# Mutating a minibinder against a Klebsiella fimbrial adhesion domain

The starting design is a 76-residue minibinder with three helices and one strand. The strand lies between two strands of the target, a fimbrial-type adhesion domain-containing protein from Klebsiella.

Target sequence: MRIIASPAIITLFTAISSSLPTYAADVTLYINGDIVASSCTVENNGMYNIDLGHNIPSRRLNAANSYSTWTEFYVTLSHCPVGTSRVTAHFTGPLDGTNPNLYANVSSPDSSRNVAIELQRITGSVNAGSGKSIAVDVDNNRQAIFDMRARIFSVTGGATAGHISAMVVMNFTYN

Starting design: MELDLEQVLAFIFFEDENSILIILSAGKKVKPKKEFTEKDFEKAFKIIEKYKKSNPKNKDFFDLMLKALEKIRKKQ

Modelled complex:
Amino acid sequence: MRIIASPAIITLFTAISSSLPTYAADVTLYINGDIVASSCTVENNGMYNIDLGHNIPSRRLNAANSYSTWTEFYVTLSHCPVGTSRVTAHFTGPLDGTNPNLYANVSSPDSSRNVAIELQRITGSVNAGSGKSIAVDVDNNRQAIFDMRARIFSVTGGATAGHISAMVVMNFTYN
Amino acid sequence: MELDLEQVLAFIFFEDENSILIILSAGKKVKPKKEFTEKDFEKAFKIIEKYKKSNPKNKDFFDLMLKALEKIRKKQ
Repeated sequence: MRIIASPAIITLFTAISSSLPTYAADVTLYINGDIVASSCTVENNGMYNIDLGHNIPSRRLNAANSYSTWTEFYVTLSHCPVGTSRVTAHFTGPLDGTNPNLYANVSSPDSSRNVAIELQRITGSVNAGSGKSIAVDVDNNRQAIFDMRARIFSVTGGATAGHISAMVVMNFTYN
Repeated sequence: MELDLEQVLAFIFFEDENSILIILSAGKKVKPKKEFTEKDFEKAFKIIEKYKKSNPKNKDFFDLMLKALEKIRKKQ
């Protein structure tokens, strides 16, 4: 699924290209020009630990369709090449069993029950559930910044005490 | 230290330069385990299989994780 810089000599339109592989699946094409990288650099070592808050009282999650307060965070890609103007994030993760727009709480057998995690882009309040895509423009600092927020959501109510954890993967494509 | 699902997924995505793993939790901070022994791989496969069995709606996600983990194991 992911594309990494080019390795082999590939001929297109009668051109000759060559490269040395640096990582898997690199493709180098030479047709009277250069292959330019289109990808941005993923910040934060590719991992974000987001604390959903210090106050997750079960009473707040007792009614059906109840929820915690929002936690805001920002996912930043940097050093976007000059030829890259737009970055699309593709979201995936384990789904909640009752609402596929929510992420499952899948941390352990001691996990809180009857809870899920809602993820949105702040701008436009856009749902970022599994299978969704969100695009942002590269800014003047050659960064792409995804303004995100997450909350604990109880579709059925009756949330139980326990561990809360969800996992979301963002994969990026570039234009 | 005992592996959990979060650490297994963090390990899988540590090697992926075009992805970000987001852990959304209540106060828990996951530290990735960057190196897996063969016993760690055996435990990790069992952990994913356990979650797959108990989460049939998410079977496809866990199948992808099993494939990714096997691919990484073969590189070592």

Binder residues 19 to 26 form the strand, pairing through the backbone with target residues 46 to 52 on one side and 164 to 170 on the other. The binder's Ile20, Ile22 and Leu24 fill a hydrophobic groove, while its helices cover the neighbouring surface.

All structures and outcomes here come from prediction rather than measurement. Each mutant is made from and compared with the working design, the best so far. Residues belong to the binder unless labelled as the target's.

## 1. Asp16Asn, Ile20Phe, Ile22Phe

What is the likely effect of these three mutations?

Result: Likely a loss in binding. Both rings stay in the groove, but position 20 loses target Tyr48, and nearby Asn18 loses hydrogen bonds to target Phe172 and Tyr174. Position 16 makes no steady contact either way. Two rings together may crowd the strand.

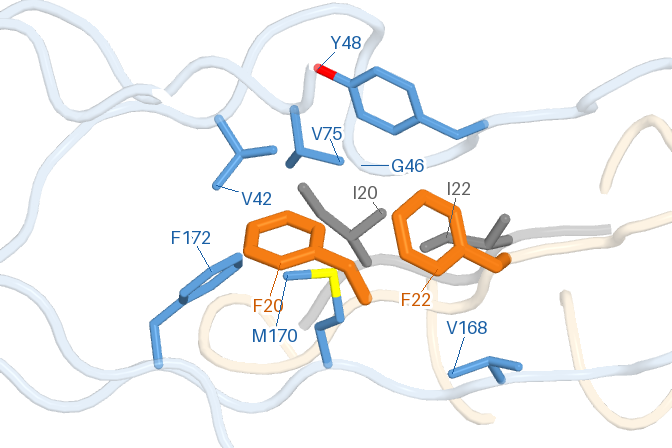
Ile20Phe and Ile22Phe near target Tyr48, Met170 and Phe172, with old side chains gray, new ones orange and target residues blue. Only one of the repeated predictions is pictured each time, with dashes for its possible hydrogen bonds; some don't hold up in repeat predictions, and the text doesn't count them.

## 2. Ser19Trp

Does Ser19Trp improve on the working design?

Result: No, predicted binding declines sharply. Serine's hydrogen bond to target Asn171 gives way to packing against target Val169 and Asn171, apparently a poor exchange at this polar spot.

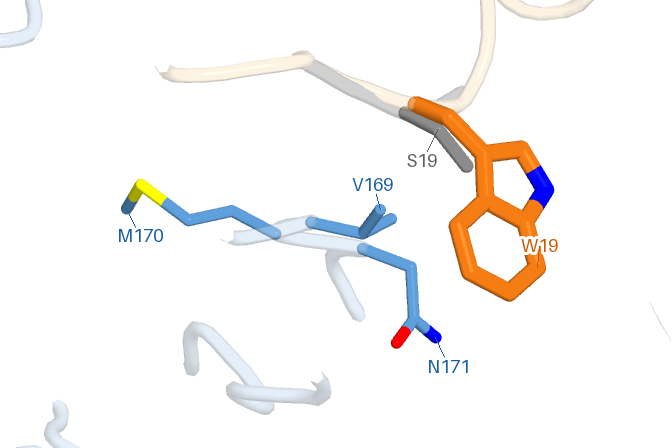
Ser19Trp beside target Val169, Met170 and Asn171.

## 3. Glu6Asp, Phe13Met, Glu17Asp

Is this mutant a weaker or stronger partner?

Result: Weaker, the prediction suggests. In the first helix, the shorter Asp6 hardly reaches target Ser165 and Met167, losing glutamate's hydrogen bond and packing. Position 13 moves from target Val169 to Met47, while position 17 stays peripheral.

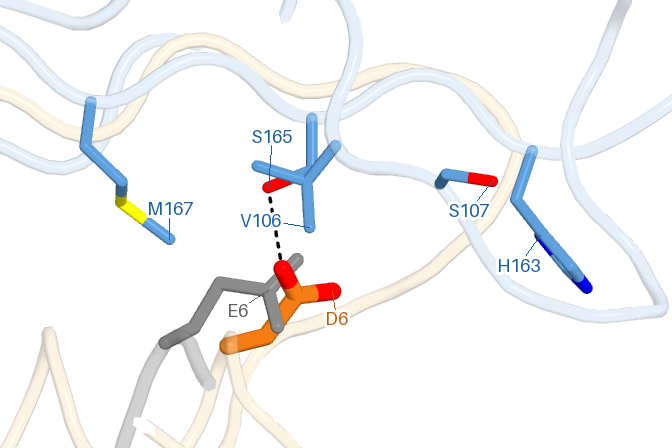
Glu6Asp near target Val106, Ser165 and Met167.

## 4. Lys28Arg, Val30Phe, Phe61Lys

What are these mutations likely to do?

Result: Binding is expected to fall. Arg28 gains a salt bridge to target Asp110, but the binder shifts. Position 61 leaves target Gly93 and Pro94, and Phe30 meets target Met167 as Leu5 and Leu9 lose it. Replacing the third helix's ring with a charge may remove an anchor.

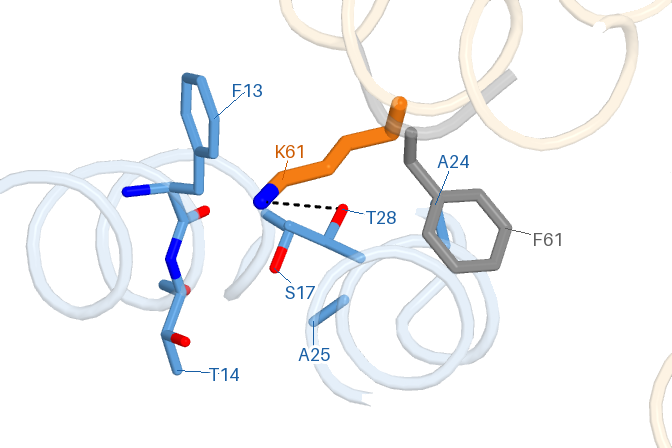
Phe61Lys near target Ala24 and Ala25, with the old binder laid onto the new pose.

## 5. Glu6Lys, Phe13Pro, Lys50Asp

Does this mutant bind better than the working design?

Result: No, modelled binding declines. Lys6 trades a hydrogen bond with target Ser165 for polar contacts with target Ser108 and Asp110. Pro13 loses the packing on target Val169 and may distort its helix. Position 50 has no steady contact.

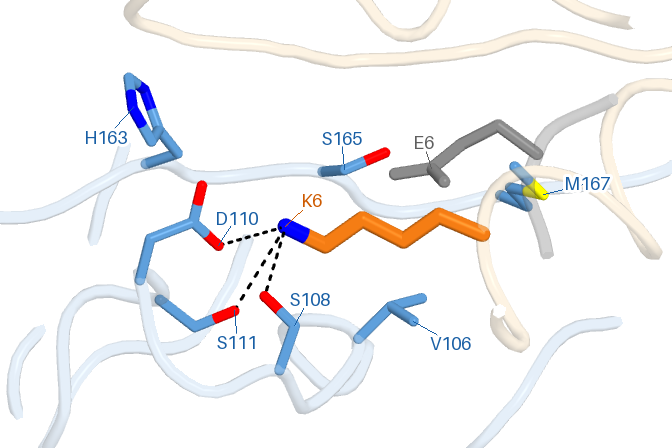
Glu6Lys near target Ser108, Asp110 and Ser165.

## 6. Ile20Trp

Does Ile20Trp make a weaker or stronger partner?

Result: Weaker, by prediction. Tryptophan touches the same groove residues as isoleucine, but Asn18 loses hydrogen bonds to target Phe172 and Tyr174 while gaining one to target Asn171. The large ring may displace the adjoining loop.

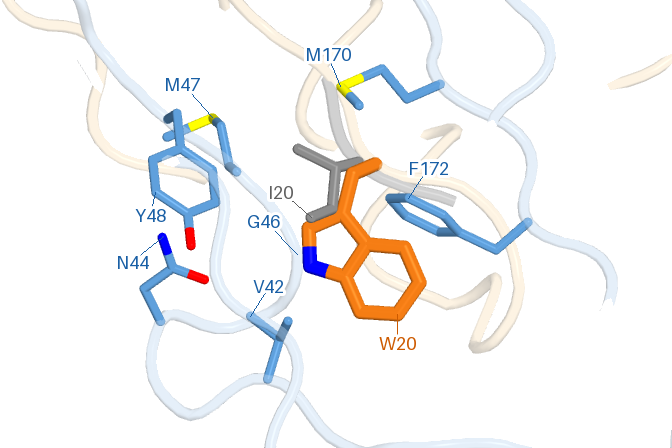
Ile20Trp among target Val42, Tyr48 and Phe172.

## 7. Leu9Phe, Ile20Leu, Ala26Val

What is the likely effect of these hydrophobic swaps?

Result: Likely a large gain in binding, and this becomes the working design. Leu20 keeps isoleucine's contacts and adds target Met47, Val75 and Met170. Val26 adds packing on target Ile164, and Phe9 stays on target Met167. Fuller hydrophobic contact plausibly helps, though no single mutation can be credited.

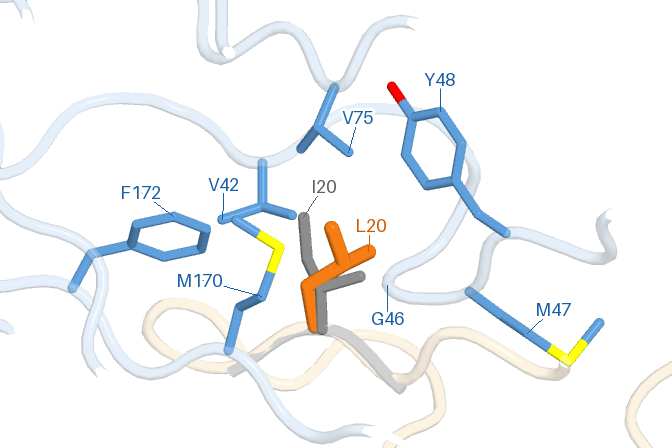
Ile20Leu among target Met47, Val75 and Met170.

## 8. Leu20Tyr, Phe61Asp, Lys67Tyr

Is binding improved in this mutant?

Result: No, predicted binding falls steeply, and the binder cannot be placed reliably. Possibly the groove resists tyrosine's hydroxyl, or aspartate cannot replace Phe61 against target Pro94 and Val169. Lys67 has no steady contact to lose.

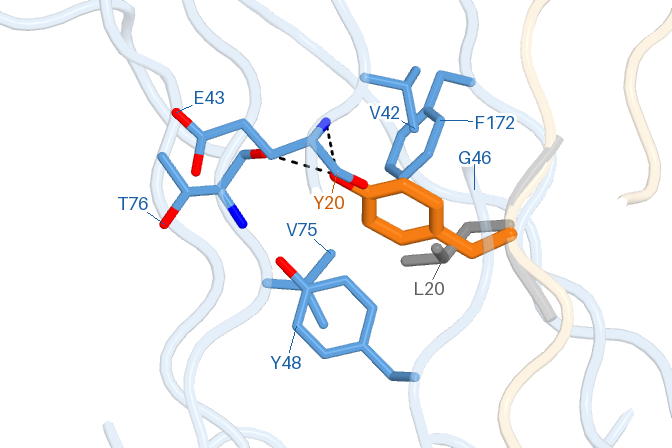
Leu20Tyr with target Val42, Tyr48 and Phe172.

## 9. Leu24His

Is Leu24His a weaker or stronger partner?

Result: Much weaker, as modelled. Leucine fills a pocket of target Ile50, Leu52, Phe73 and Ile117. Histidine only grazes it and loses the backbone hydrogen bond to target Ala166, suggesting that a polar ring fits this oily site poorly.

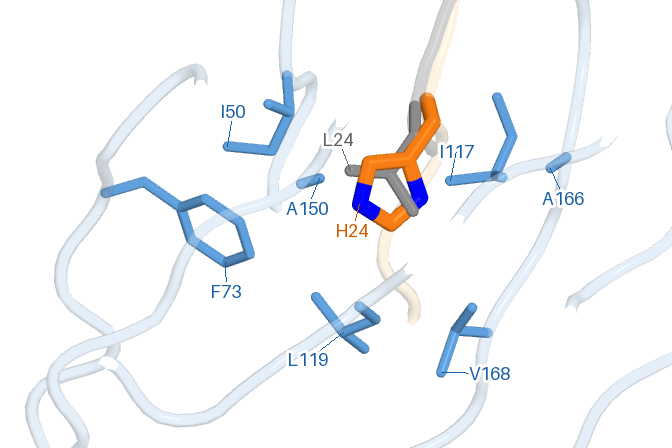
Leu24His near target Ile50, Phe73 and Ile117.

## 10. Glu6Lys, Ile22Trp, Ile23Val

How is binding likely to respond?

Result: A large loss is predicted. Lys6 gives up glutamate's hold on target Ser165 and Met167. Trp22 adds target Val75 and Val168, yet Asn18 loses hydrogen bonds, so the extra bulk may strain the fit. Val23 preserves the backbone pairing.

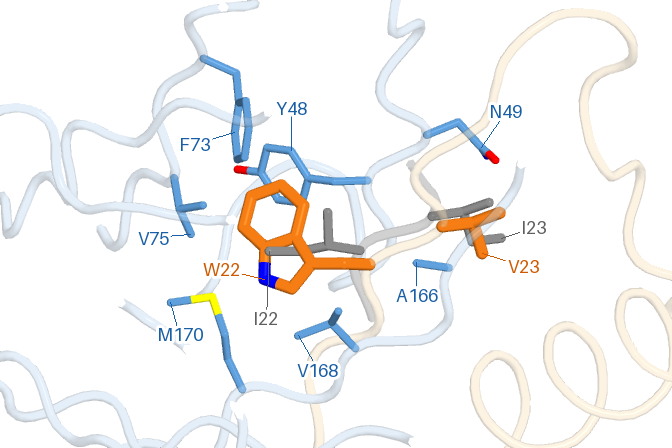
Ile22Trp and Ile23Val near target Tyr48, Phe73 and Val168.

## 11. Phe62Tyr

Does Phe62Tyr improve on the working design?

Result: Yes, predicted binding improves, and the mutation is carried forward. Either ring in this third-helix position merely brushes target Pro94, so the contacts do not explain the gain.

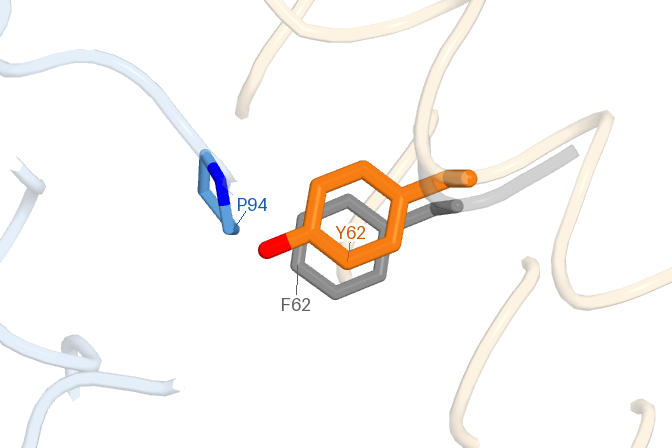
Phe62Tyr beside target Pro94.

## 12. Ala68Lys

Is Ala68Lys a weaker or stronger partner?

Result: Neither, by prediction, so Ala68 stays. Lysine loses alanine's packing on target Ile31, a third-helix contact that seems dispensable.

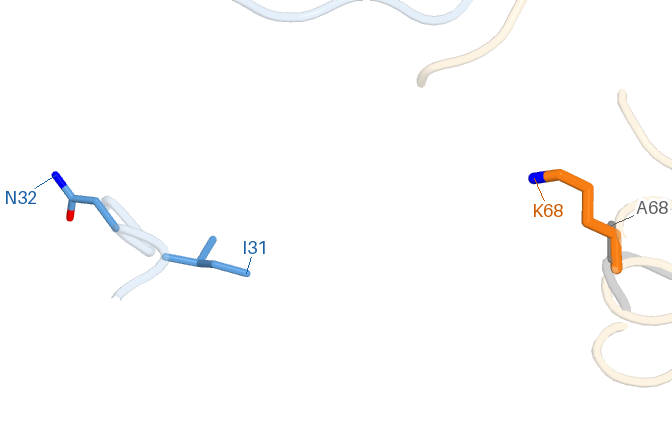
Ala68Lys near target Ile31 and Asn32.

## 13. Phe14Gly, Leu21Pro, Ser54Glu

What is the likely effect of this combination?

Result: Likely a gain in binding, and all three join the working design. Lacking an amide hydrogen, Pro21 loses the backbone bond to target Gly46, but packs there and keeps its bond to target Tyr48. Phe9 gains target Val168 and Val169, while positions 14 and 54 have little or no contact. The helix and strand may settle more snugly, but the contributions cannot be separated.

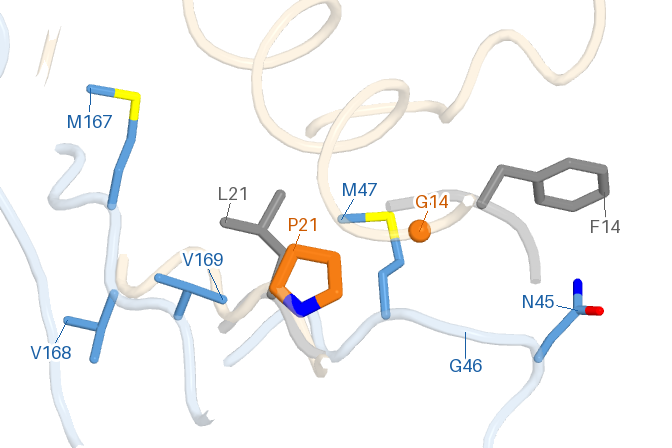
Leu21Pro and Phe14Gly near target Asn45, Gly46 and Met47.

## 14. Ile23Leu

Does Ile23Leu improve binding?

Result: No, computed binding is on a par, and Ile23 stays. Packing moves from target Met167 to Ser165, while the backbone bonds to target Tyr48 and Ile50 persist and may matter more.

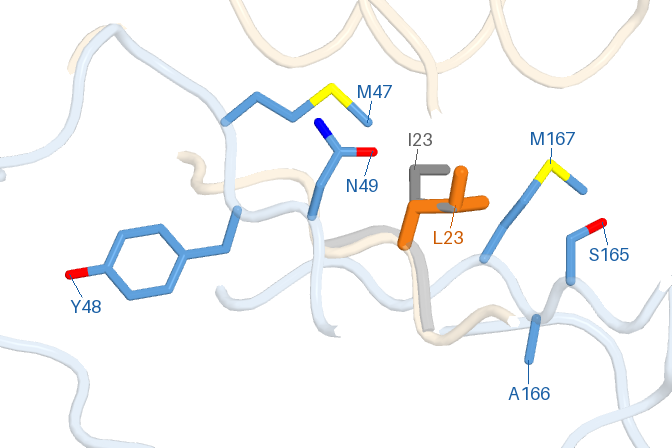
Ile23Leu near target Tyr48, Ser165 and Met167.

## 15. Ile22Leu, Leu24Met, Asn58Tyr

Is this mutant a weaker or stronger partner?

Result: Weaker, the prediction indicates. Leu22 gains target Phe73, which Met24 exchanges for target Val168. In the loop, Tyr58 loses asparagine's hydrogen bond to the backbone of target Leu95. Either that loss or the repacked groove could be responsible.

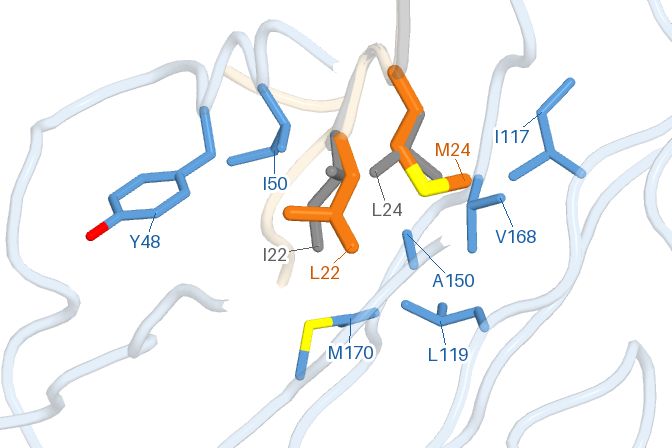
Leu24Met and Ile22Leu among target Ile50, Ile117 and Val168.

## 16. Leu20Phe

What is Leu20Phe likely to do?

Result: Likely no real change, so Leu20 stays. Phenylalanine loses target Met47, Tyr48 and Val75 but keeps target Val42, Met170 and Phe172. The pocket appears to tolerate this ring, which cautions against blaming Phe20 alone for the first mutant.

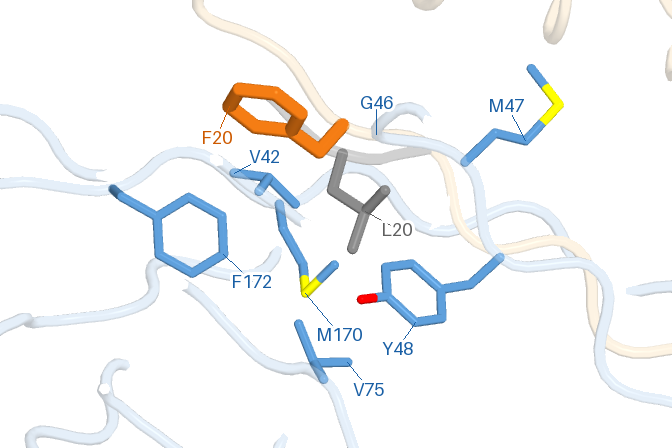
Leu20Phe among target Val42, Met170 and Phe172.

## 17. Phe13Arg, Leu24Pro, Ser25Gln

Does this mutant bind better than the working design?

Result: No, predicted binding drops greatly. Pro24 loses leucine's pocket packing and its backbone bond to target Ala166. Gln25 pairs with target Tyr48 and Ile50 instead of Ile50 and Leu52, suggesting a slipped strand. Arg13 leaves target Val169 for Met47 and Asn49.

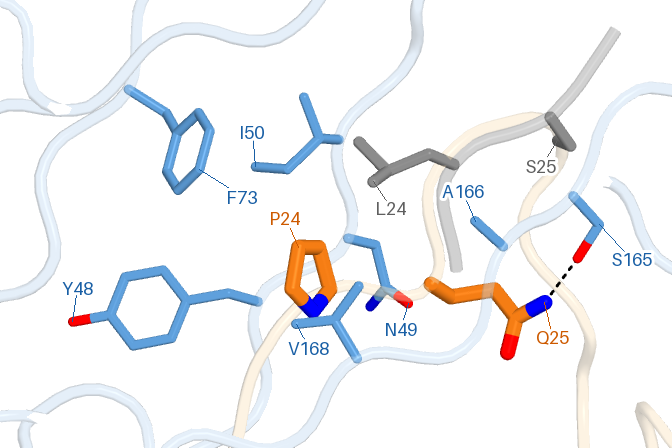
Leu24Pro and Ser25Gln near target Tyr48, Ile50 and Ala166, with the old binder laid onto the new pose.

## The final design

The best design is mutant 13, predicted to bind far better than the start. It carries Leu9Phe, Phe14Gly, Ile20Leu, Leu21Pro, Ala26Val, Ser54Glu and Phe62Tyr.

Final sequence: MELDLEQVFAFIFGEDENSLPIILSVGKKVKPKKEFTEKDFEKAFKIIEKYKKENPKNKDFYDLMLKALEKIRKKQ

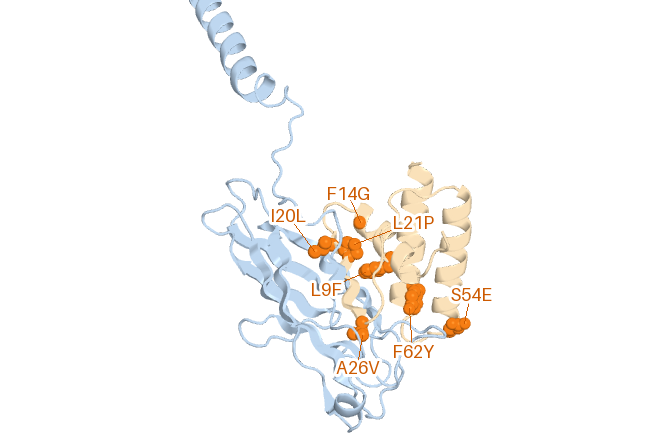
The final complex, with the target pale blue, the binder pale orange and side chains that differ from the start as orange spheres.

## What this target wants

The predictions favor a strand paired along both edges, with hydrophobic side chains in the groove: leucine or phenylalanine at 20, isoleucine at 22 and leucine at 24. Small, polar Ser19 suits target Asn171, and tyrosine is preferred to phenylalanine at 62. Phe9, Pro21 and Val26 belong to favored combinations, though none is tested alone.

Around the strand, the favored designs keep Glu6 hydrogen-bonded to target Ser165, Asn58 bonded to target Leu95, and aromatic rings at 13 and 61 against target Val169 and Pro94 respectively.

The predictions disfavor tryptophan at 19 or 20 and histidine at 24. Combined mutations also warn against large rings at 22, a charge at 61 and proline at 24, even though proline is accommodated at 21.